The target was FliT from Oxalobacteraceae, a helical protein involved in bacterial flagellum assembly. The site was a broad surface formed by several of its helices, mixing nonpolar and charged side chains. The binder was an 83-residue helical miniprotein.

Target sequence: MTPQLELMECYEQIAPLTGRMLERARAGDWDALVILGQQFRSFVERLKGIELPAPLEPSQLMRKHNLLSRILADDAEIRDIVAPELAQLSSLLGNMHRQQHLNHAYGQ

Starting binder sequence: DDDDDEDDDDEELEERIERRLEALKPFLGSDFMKAMIEFLIIIIRRDEDEEHHHHHHDHDDFDEELLREAEERLEEILEFAAQ

The two are predicted to dock like this:
């Protein structure tokens, strides 16, 4: 397989992967999201190891642009969903720790 | 020796919340964010190299817009990671 085809195969795999990550984030399935994120990391590591001896052909460049636009859009939506959830969980833990402290002081 | 279950309920809820935070941590933590940053850097580097070899005006608009979008995403991720 040529390096150009190997590179395109990575983008072809990453784009539907970020789509599935977005679906899991919308469903609140955090365990699945973590597993899919590990797969994303694996594809990025493969991508880092590919060296192109020649430029991509024009049809491959157009396809790459389309796939990357999808990946970037998916990433933006995933982060918009996950970041507030993380902040909410952190706030809940902080509230629980304060309530536990107050209960100890009063339940004596 | 059946002590109060009320303390167990609070600890079980806190443990569930902590497990959900731990499940999200690799996704929003350094490992996933590092992978996305590295991905964006790869995109930016490869597209800049391709533009140096190509002087066709019709293709420059598409590549430049993609590069700008990738750079904006990189800055957003770096700002988020700094919080």
């Amino acid at each position: 397989m040529t390096p150009q085809l190997e590179l395109m195969e990575c983008y072809e795999q990453i784009a539907p992967l970020t789509g599935r990550m977005l679906e899991r984030a919308r469903a609140g399935d955090w365990d699945a999201l973590v597993i899919l994120g590990q797969q994303f990391r694996s594809f990025v590591e493969r991508l880092k190891g590919i060296e192109l001896p020649a430029p991509l052909e024009p049809s491959q460049l157009m396809r790459k642009h389309n796939l990357l636009s999808r990946i970037l859009a998916d990433d933006a939506e995933i982060r918009d969903i996950v970041a507030p959830e993380l902040a909410q969980l952190s706030s809940l833990l902080g509230n629980m720790h304060r309530q536990q402290h107050l209960n100890h002081a009063y339940g004596q | 020796d059946d002590d109060d279950d009320e303390d167990d309920d609070d600890e079980e809820l806190e443990e569930r919340i902590e497990r959900r935070l731990e499940a999200l941590k690799p996704f929003l933590g350094s490992d996933f964010m590092k992978a996305m940053i590295e991905f964006l850097i790869i995109i930016i580097r490869r597209d800049e190299d391709e533009e140096h070899h190509h002087h066709h005006h019709d293709h420059d608009d598409f590549d430049e817009e993609l590069l700008r979008e990738a750079e904006e995403r990189l800055e957003e991720i770096l700002e988020f990671a700094a919080q």

Every structure and outcome here was computed, and none was measured in an assay. Each round made replacements in the binder and compared the result with the template, the best design up to that point.

## Round 1: Asp47Glu

Asp47Glu lengthened an acidic side chain on the binder's second helix. The starting design had no reliable placement on FliT, so Asp47 had no assignable partners. Under this replacement, predicted binding was unaffected. The variant was just as hard to place, and the starting design remained the template.

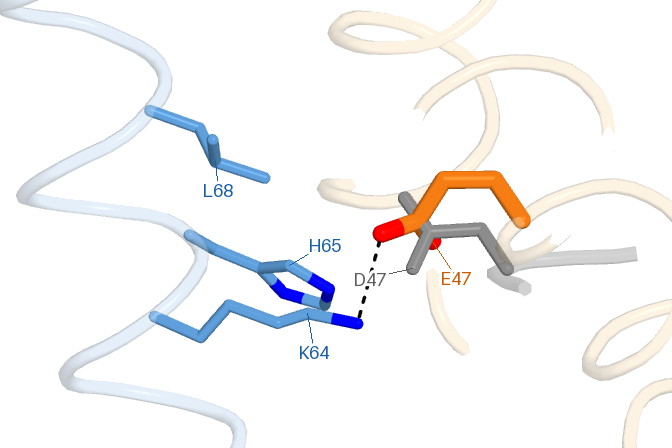
Asp47Glu with target Lys64, His65 and Leu68, showing the old side chain in gray, the new one in orange and target residues in blue. Here and below, any dashes link polar atoms that lie close in one sampled model; a bond that most other predictions lack is treated as absent in the text.

## Round 2: Leu24Ile and Arg73Ala

Leu24Ile altered the first helix and Arg73Ala the third, again with no trustworthy contacts to start from. When the binder took on both, the result was an improvement in predicted binding, and this became the template.

A defined complex now emerged. Ile24 lay against target Trp30 and Leu86, while Ala73 only grazed target Asp75 and Arg79. The branched isoleucine may have fitted its nonpolar patch better, or removing an arginine may have relieved crowding and repulsion near target Arg79. The pairing left the credit undivided.

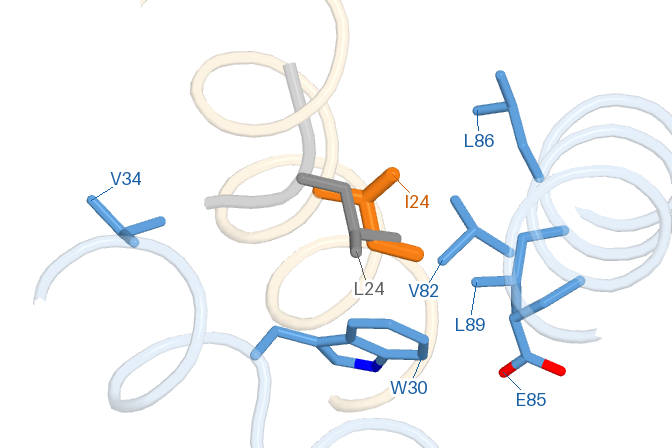
Leu24Ile with target Trp30, Val34, Val82, Glu85, Leu86 and Leu89.

## Round 3: Glu18Ala

Glu18Ala shortened a first-helix residue that rested on target Leu93. Computed binding afterwards was about the same, and the template was kept. Ala18 had no persistent partner. Elsewhere, binder Arg20 gained a hydrogen bond to target Gln88, while the binder lost some packing on target Val82 and Ile14. The glutamate's contact seemed dispensable.

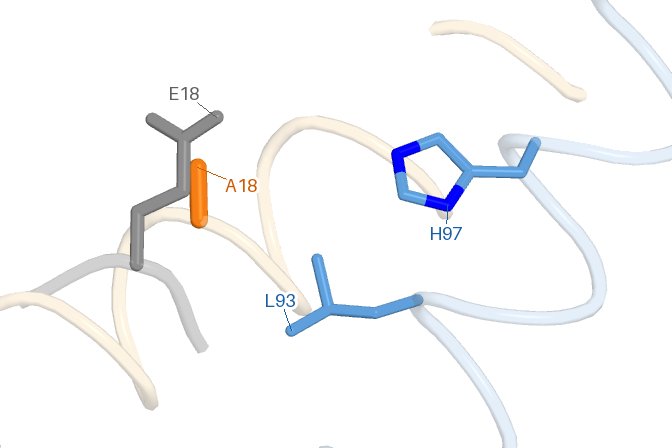
Glu18Ala with target Leu93 and His97.

## Round 4: Ile24Leu and Glu50Asp

Ile24Leu restored the original residue where isoleucine met target Trp30 and Leu86, and Glu50Asp shortened a second-helix residue salt-bridged to target Lys64. Together they appeared to compromise predicted binding, and neither was kept.

The binder could no longer be placed with confidence. Ala73 was still present, so it was not enough to hold the pose in this variant. Either the altered branching at 24 or the shorter reach at 50 could have been responsible.

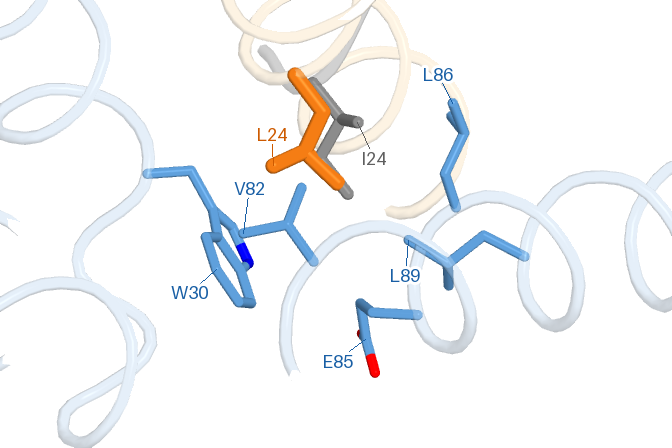
Ile24Leu with target Trp30, Val82, Glu85, Leu86 and Leu89.

## Round 5: Phe32Leu

Phe32Leu removed a second-helix ring that sat against target Met21, Gly37 and Phe40. For this binder, the replacement hindered predicted binding and was discarded. No dependable pose remained. A glycine leaves a hollow on a helix surface, and a flat aromatic ring probably filled the space between it and the larger neighbours better than leucine could.

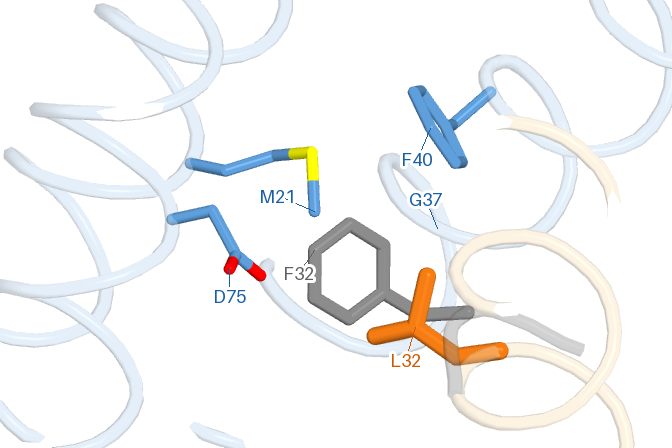
Phe32Leu with target Met21, Gly37, Phe40 and Asp75.

## Round 6: Glu14Thr, Glu38Tyr and Gln83Met

This round combined Glu14Thr, Glu38Tyr and Gln83Met. Binder Glu14 touched target Met96 and hydrogen-bonded to Gln100. Binder Glu38 formed a salt bridge with target Lys48 but also lay near the like-charged Glu45, and Gln83, at the binder's end, had no regular contact. Under these replacements, predicted affinity moved downward, and the template stood.

The placement became uncertain again. Losing the glutamates' polar interactions may have outweighed any relief of repulsion, but no single replacement could be blamed.

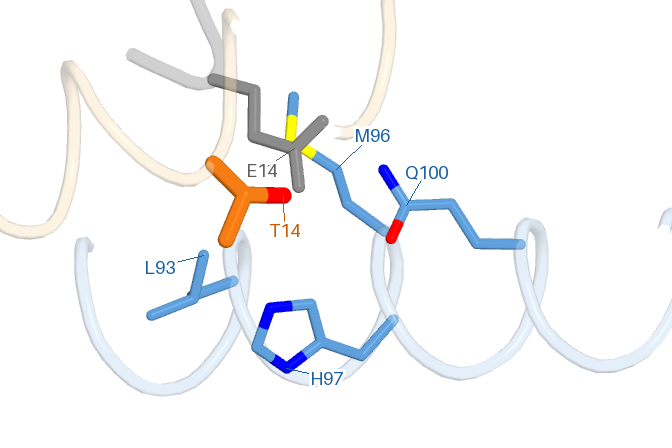
Glu14Thr overlaid on the template's pose, with target Leu93, Met96, His97 and Gln100.

## Round 7: Ile77Leu

Ile77Leu changed the branching of a third-helix residue that leaned on target Arg79. Binding to the target was predicted to be unaffected, so Ile77 stayed. Leucine made the same contact, suggesting that the flexible arginine could accommodate either shape.

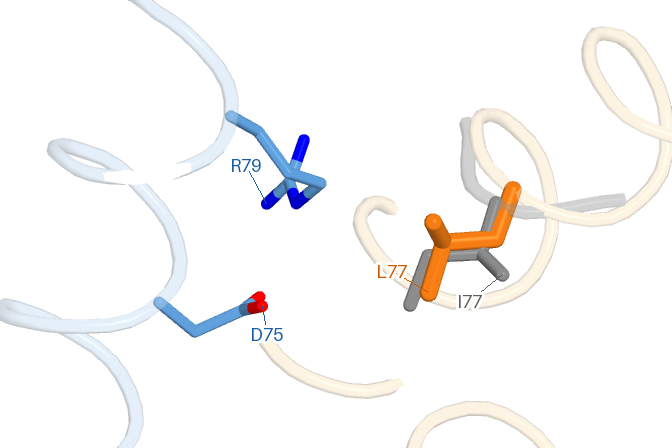
Ile77Leu with target Asp75 and Arg79.

## Round 8: Phe80Leu

Phe80Leu replaced a ring near the end of the third helix, where it contacted target Ala83. The result was an improvement in modelled binding, and the variant became the template.

Leu80 still met Ala83, and binder Leu28 lost its contact with target Val82, so the contacts did not explain the gain. Perhaps the smaller side chain sat more easily against the target helix.

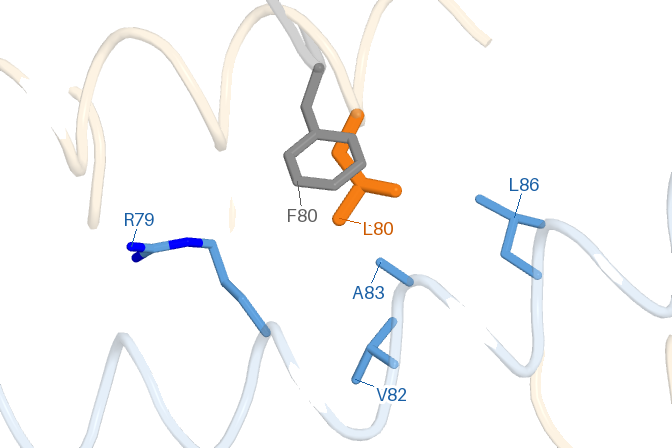
Phe80Leu with target Arg79, Val82, Ala83 and Leu86.

## Round 9: Met36Trp

Met36Trp enlarged a second-helix residue that lay against target Phe40 and Asp75. Predicted binding after this replacement was far weaker, and Met36 was retained. The variant had no credible pose. Methionine is slender and bends to fit, whereas tryptophan's rigid double ring probably found no room in this central part of the interface.

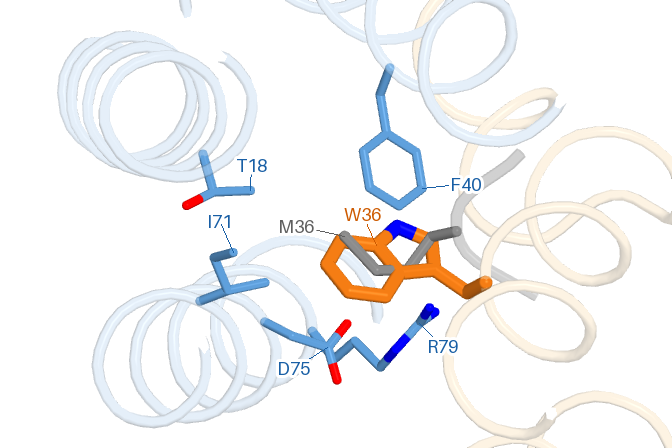
Met36Trp with target Thr18, Phe40, Ile71, Asp75 and Arg79.

## Round 10: Arg46Gln

Arg46Gln changed a second-helix residue that hydrogen-bonded to the backbone of target Leu47 and Ile50. It appeared neutral for computed binding and was not carried forward. Gln46 bonded to target Lys64 instead, while binder Asp47 lost its salt bridge to that lysine. This polar edge seemed able to trade one arrangement for another.

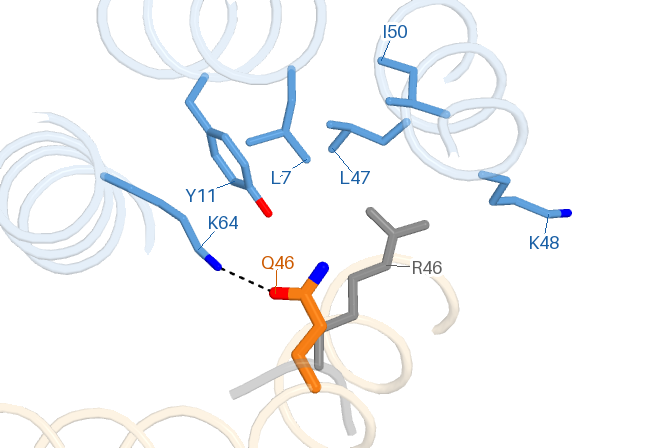
Arg46Gln with target Leu7, Tyr11, Leu47, Lys48, Ile50 and Lys64.

## Round 11: Phe32Tyr, His59Asn and Glu69Arg

Phe32Tyr, His59Asn and Glu69Arg came together. Binder Phe32 lay against target Met21, Gly37 and Phe40, His59 was in a loop with no lasting contact, and third-helix Glu69 just brushed target Leu72. For this binder, the combination helped predicted binding, and all three entered the template.

Tyr32 kept the packing on Met21 and Phe40 and added a hydrogen bond to target Asp75. Arg69 lay along Leu72 and hydrogen-bonded to target Ser69, including its backbone, while Asn59 only skimmed target Leu61. Nearby, binder Phe27 exchanged target Trp30 for Ile78, and binder Asp31 and Ala35 gained packing. Tyr32 and Arg69 were plausible contributors, though neither was tested alone. Keeping a ring at 32 was consistent with the loss seen for leucine.

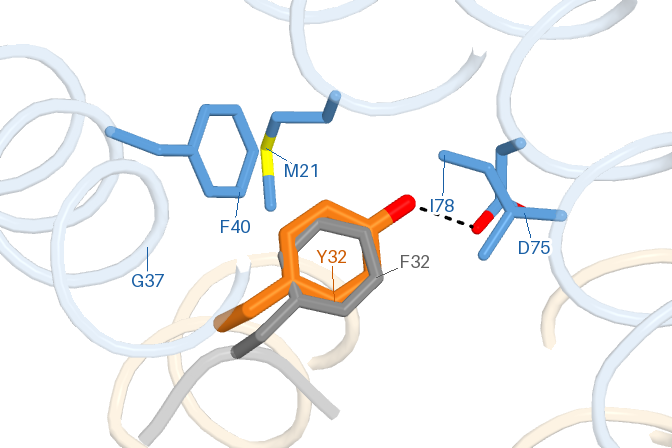
Phe32Tyr with target Met21, Gly37, Phe40, Asp75 and Ile78.

## Round 12: Leu28Met

Leu28Met altered a first-helix residue in contact with target Leu86. Under this replacement, predicted affinity did not move appreciably, and Leu28 stayed. Methionine reached the same leucine, although binder Glu14 lost a hydrogen bond to target His97. Either nonpolar chain apparently covered this patch adequately.

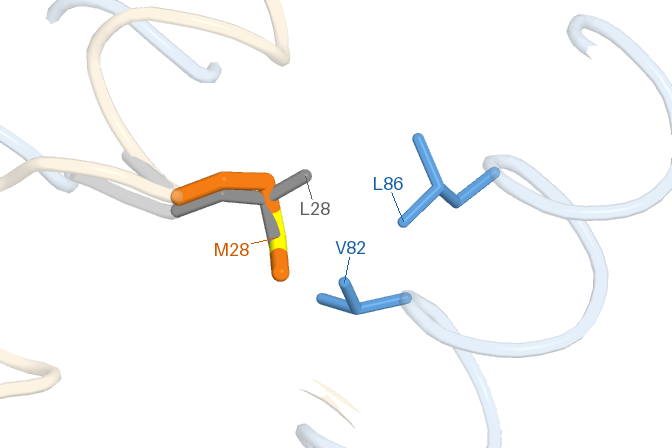
Leu28Met with target Val82 and Leu86.

## Round 13: Asp47Leu

Asp47Leu removed the charge from a second-helix residue that formed a salt bridge with target Lys64. Binding to the target was predicted to be better, and this variant became the template.

The binder's new Leu47 made only glancing contact with target His65, but binder Glu50 gained a hydrogen bond to that histidine. Farther away, the first helix lost some packing on target Leu93 and Met96. The contacts gave no clear explanation. The salt bridge may have been redundant, since Glu50 also paired with Lys64, and leucine may have steadied the helix while thinning a cluster of acidic residues. The charge-preserving Asp47Glu had made no difference, though in a design without a settled pose.

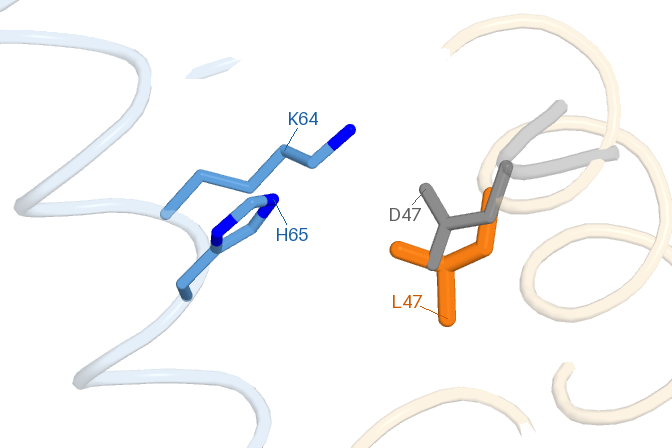
Asp47Leu with target Lys64 and His65.

## Round 14: Asp31Ser

Asp31Ser changed a residue at the start of the second helix that touched target Gln38 and Arg41 and formed a salt bridge with the latter. The result was a loss of predicted binding, so Asp31 was kept.

Ser31 settled against target Gly37. Contacts shifted elsewhere too, with binder Glu50 losing target His65 and binder Glu76 losing its packing on target Arg79. The simplest reading was that a short, neutral side chain could not replace the charge pairing with Arg41.

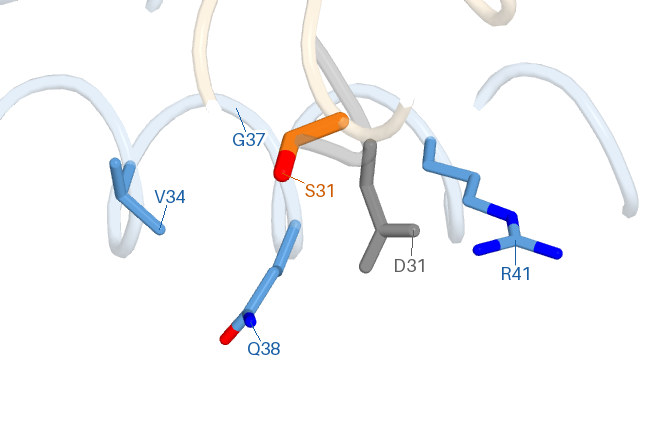
Asp31Ser with target Val34, Gly37, Gln38 and Arg41.

## Round 15: Asp31Ser and Glu50Asp

Asp31Ser was paired with Glu50Asp. In the template, Asp31 engaged target Gln38 and Arg41, and Glu50 engaged target Lys64 and His65. Computed binding after both replacements was weaker, and the template was unchanged.

Ser31 made only faint contacts with target Val34, Gly37 and Arg41. Asp50 kept the Lys64 salt bridge but not the His65 hydrogen bond, and renewed first-helix packing on target Leu93 and Met96 did not compensate. Asp31Ser had been unfavourable alone, so any cost of Glu50Asp remained unresolved.

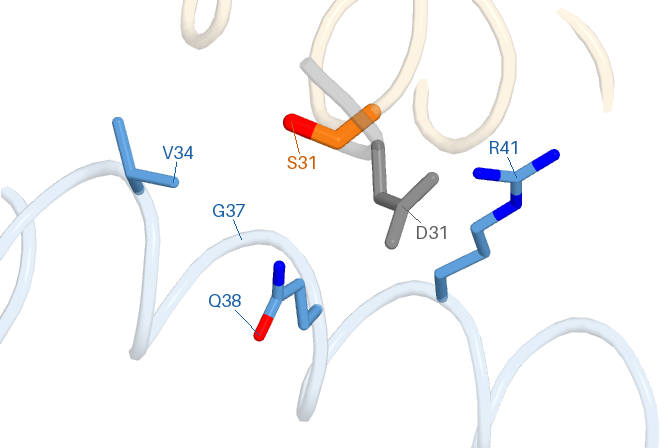
Asp31Ser with target Val34, Gly37, Gln38 and Arg41.

## Round 16: Leu13Glu

Leu13Glu put a charge on a first-helix residue that had no consistent target contact. It appeared neutral for predicted binding and was not adopted. Glu13 touched target Met96, while small gains elsewhere came with losses of packing on target Ile14 and Leu47. The position seemed peripheral enough to accept either chemistry.

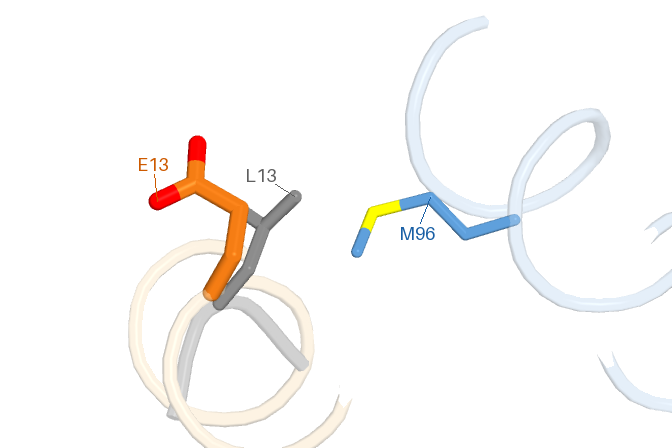
Leu13Glu with target Met96.

## What FliT wanted from a binder

The best design came from round 13 and carried Leu24Ile, Phe32Tyr, Asp47Leu, His59Asn, Glu69Arg, Arg73Ala and Phe80Leu. It had a confidently modelled interface and was predicted to bind far better than the start.

Final binder sequence: DDDDDEDDDDEELEERIERRLEAIKPFLGSDYMKAMIEFLIIIIRRLEDEEHHHHHHDNDDFDEELLRRAEEALEEILELAAQ

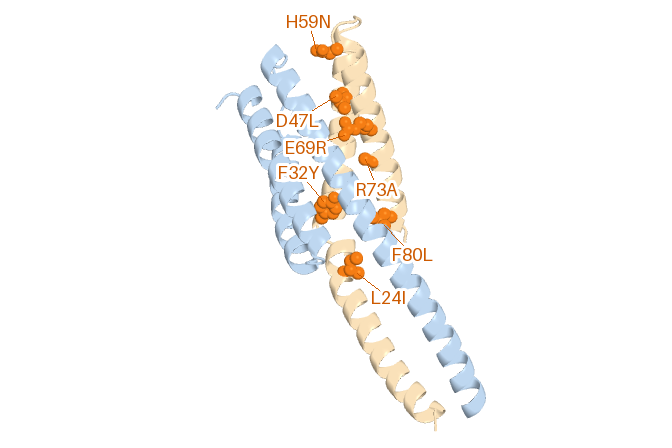
The whole final complex, with the target pale blue, the binder pale orange and side chains that differ from the start as orange spheres.

The predictions favored a nonpolar centre built on the binder's second helix. Position 32 suited an aromatic ring against target Met21 and Phe40, with tyrosine also reaching Asp75, and position 36 suited slender methionine. Binder Phe39 and Ile43, never varied, covered the patch around target Tyr11 and Leu68.

The flanking helices supplied further packing. Binder Ile24, Phe27 and Leu28 covered target Trp30, Val82 and Leu86, and leucine was preferred to phenylalanine at 80. Positions 28 and 77 accepted similar nonpolar chains, while 13, 18 and 46 tolerated larger changes in chemistry.

Around this centre, the predictions favored an acid at binder position 31 facing target Arg41. The best design also paired binder Glu38 with target Lys48, Glu50 with Lys64 and His65, and Arg69 with Ser69, although these were never isolated. Not every salt bridge was worth keeping, since leucine outperformed aspartate at binder position 47. The clearest things to avoid were a bulky ring at 36, loss of the ring at 32 and loss of the charge at 31.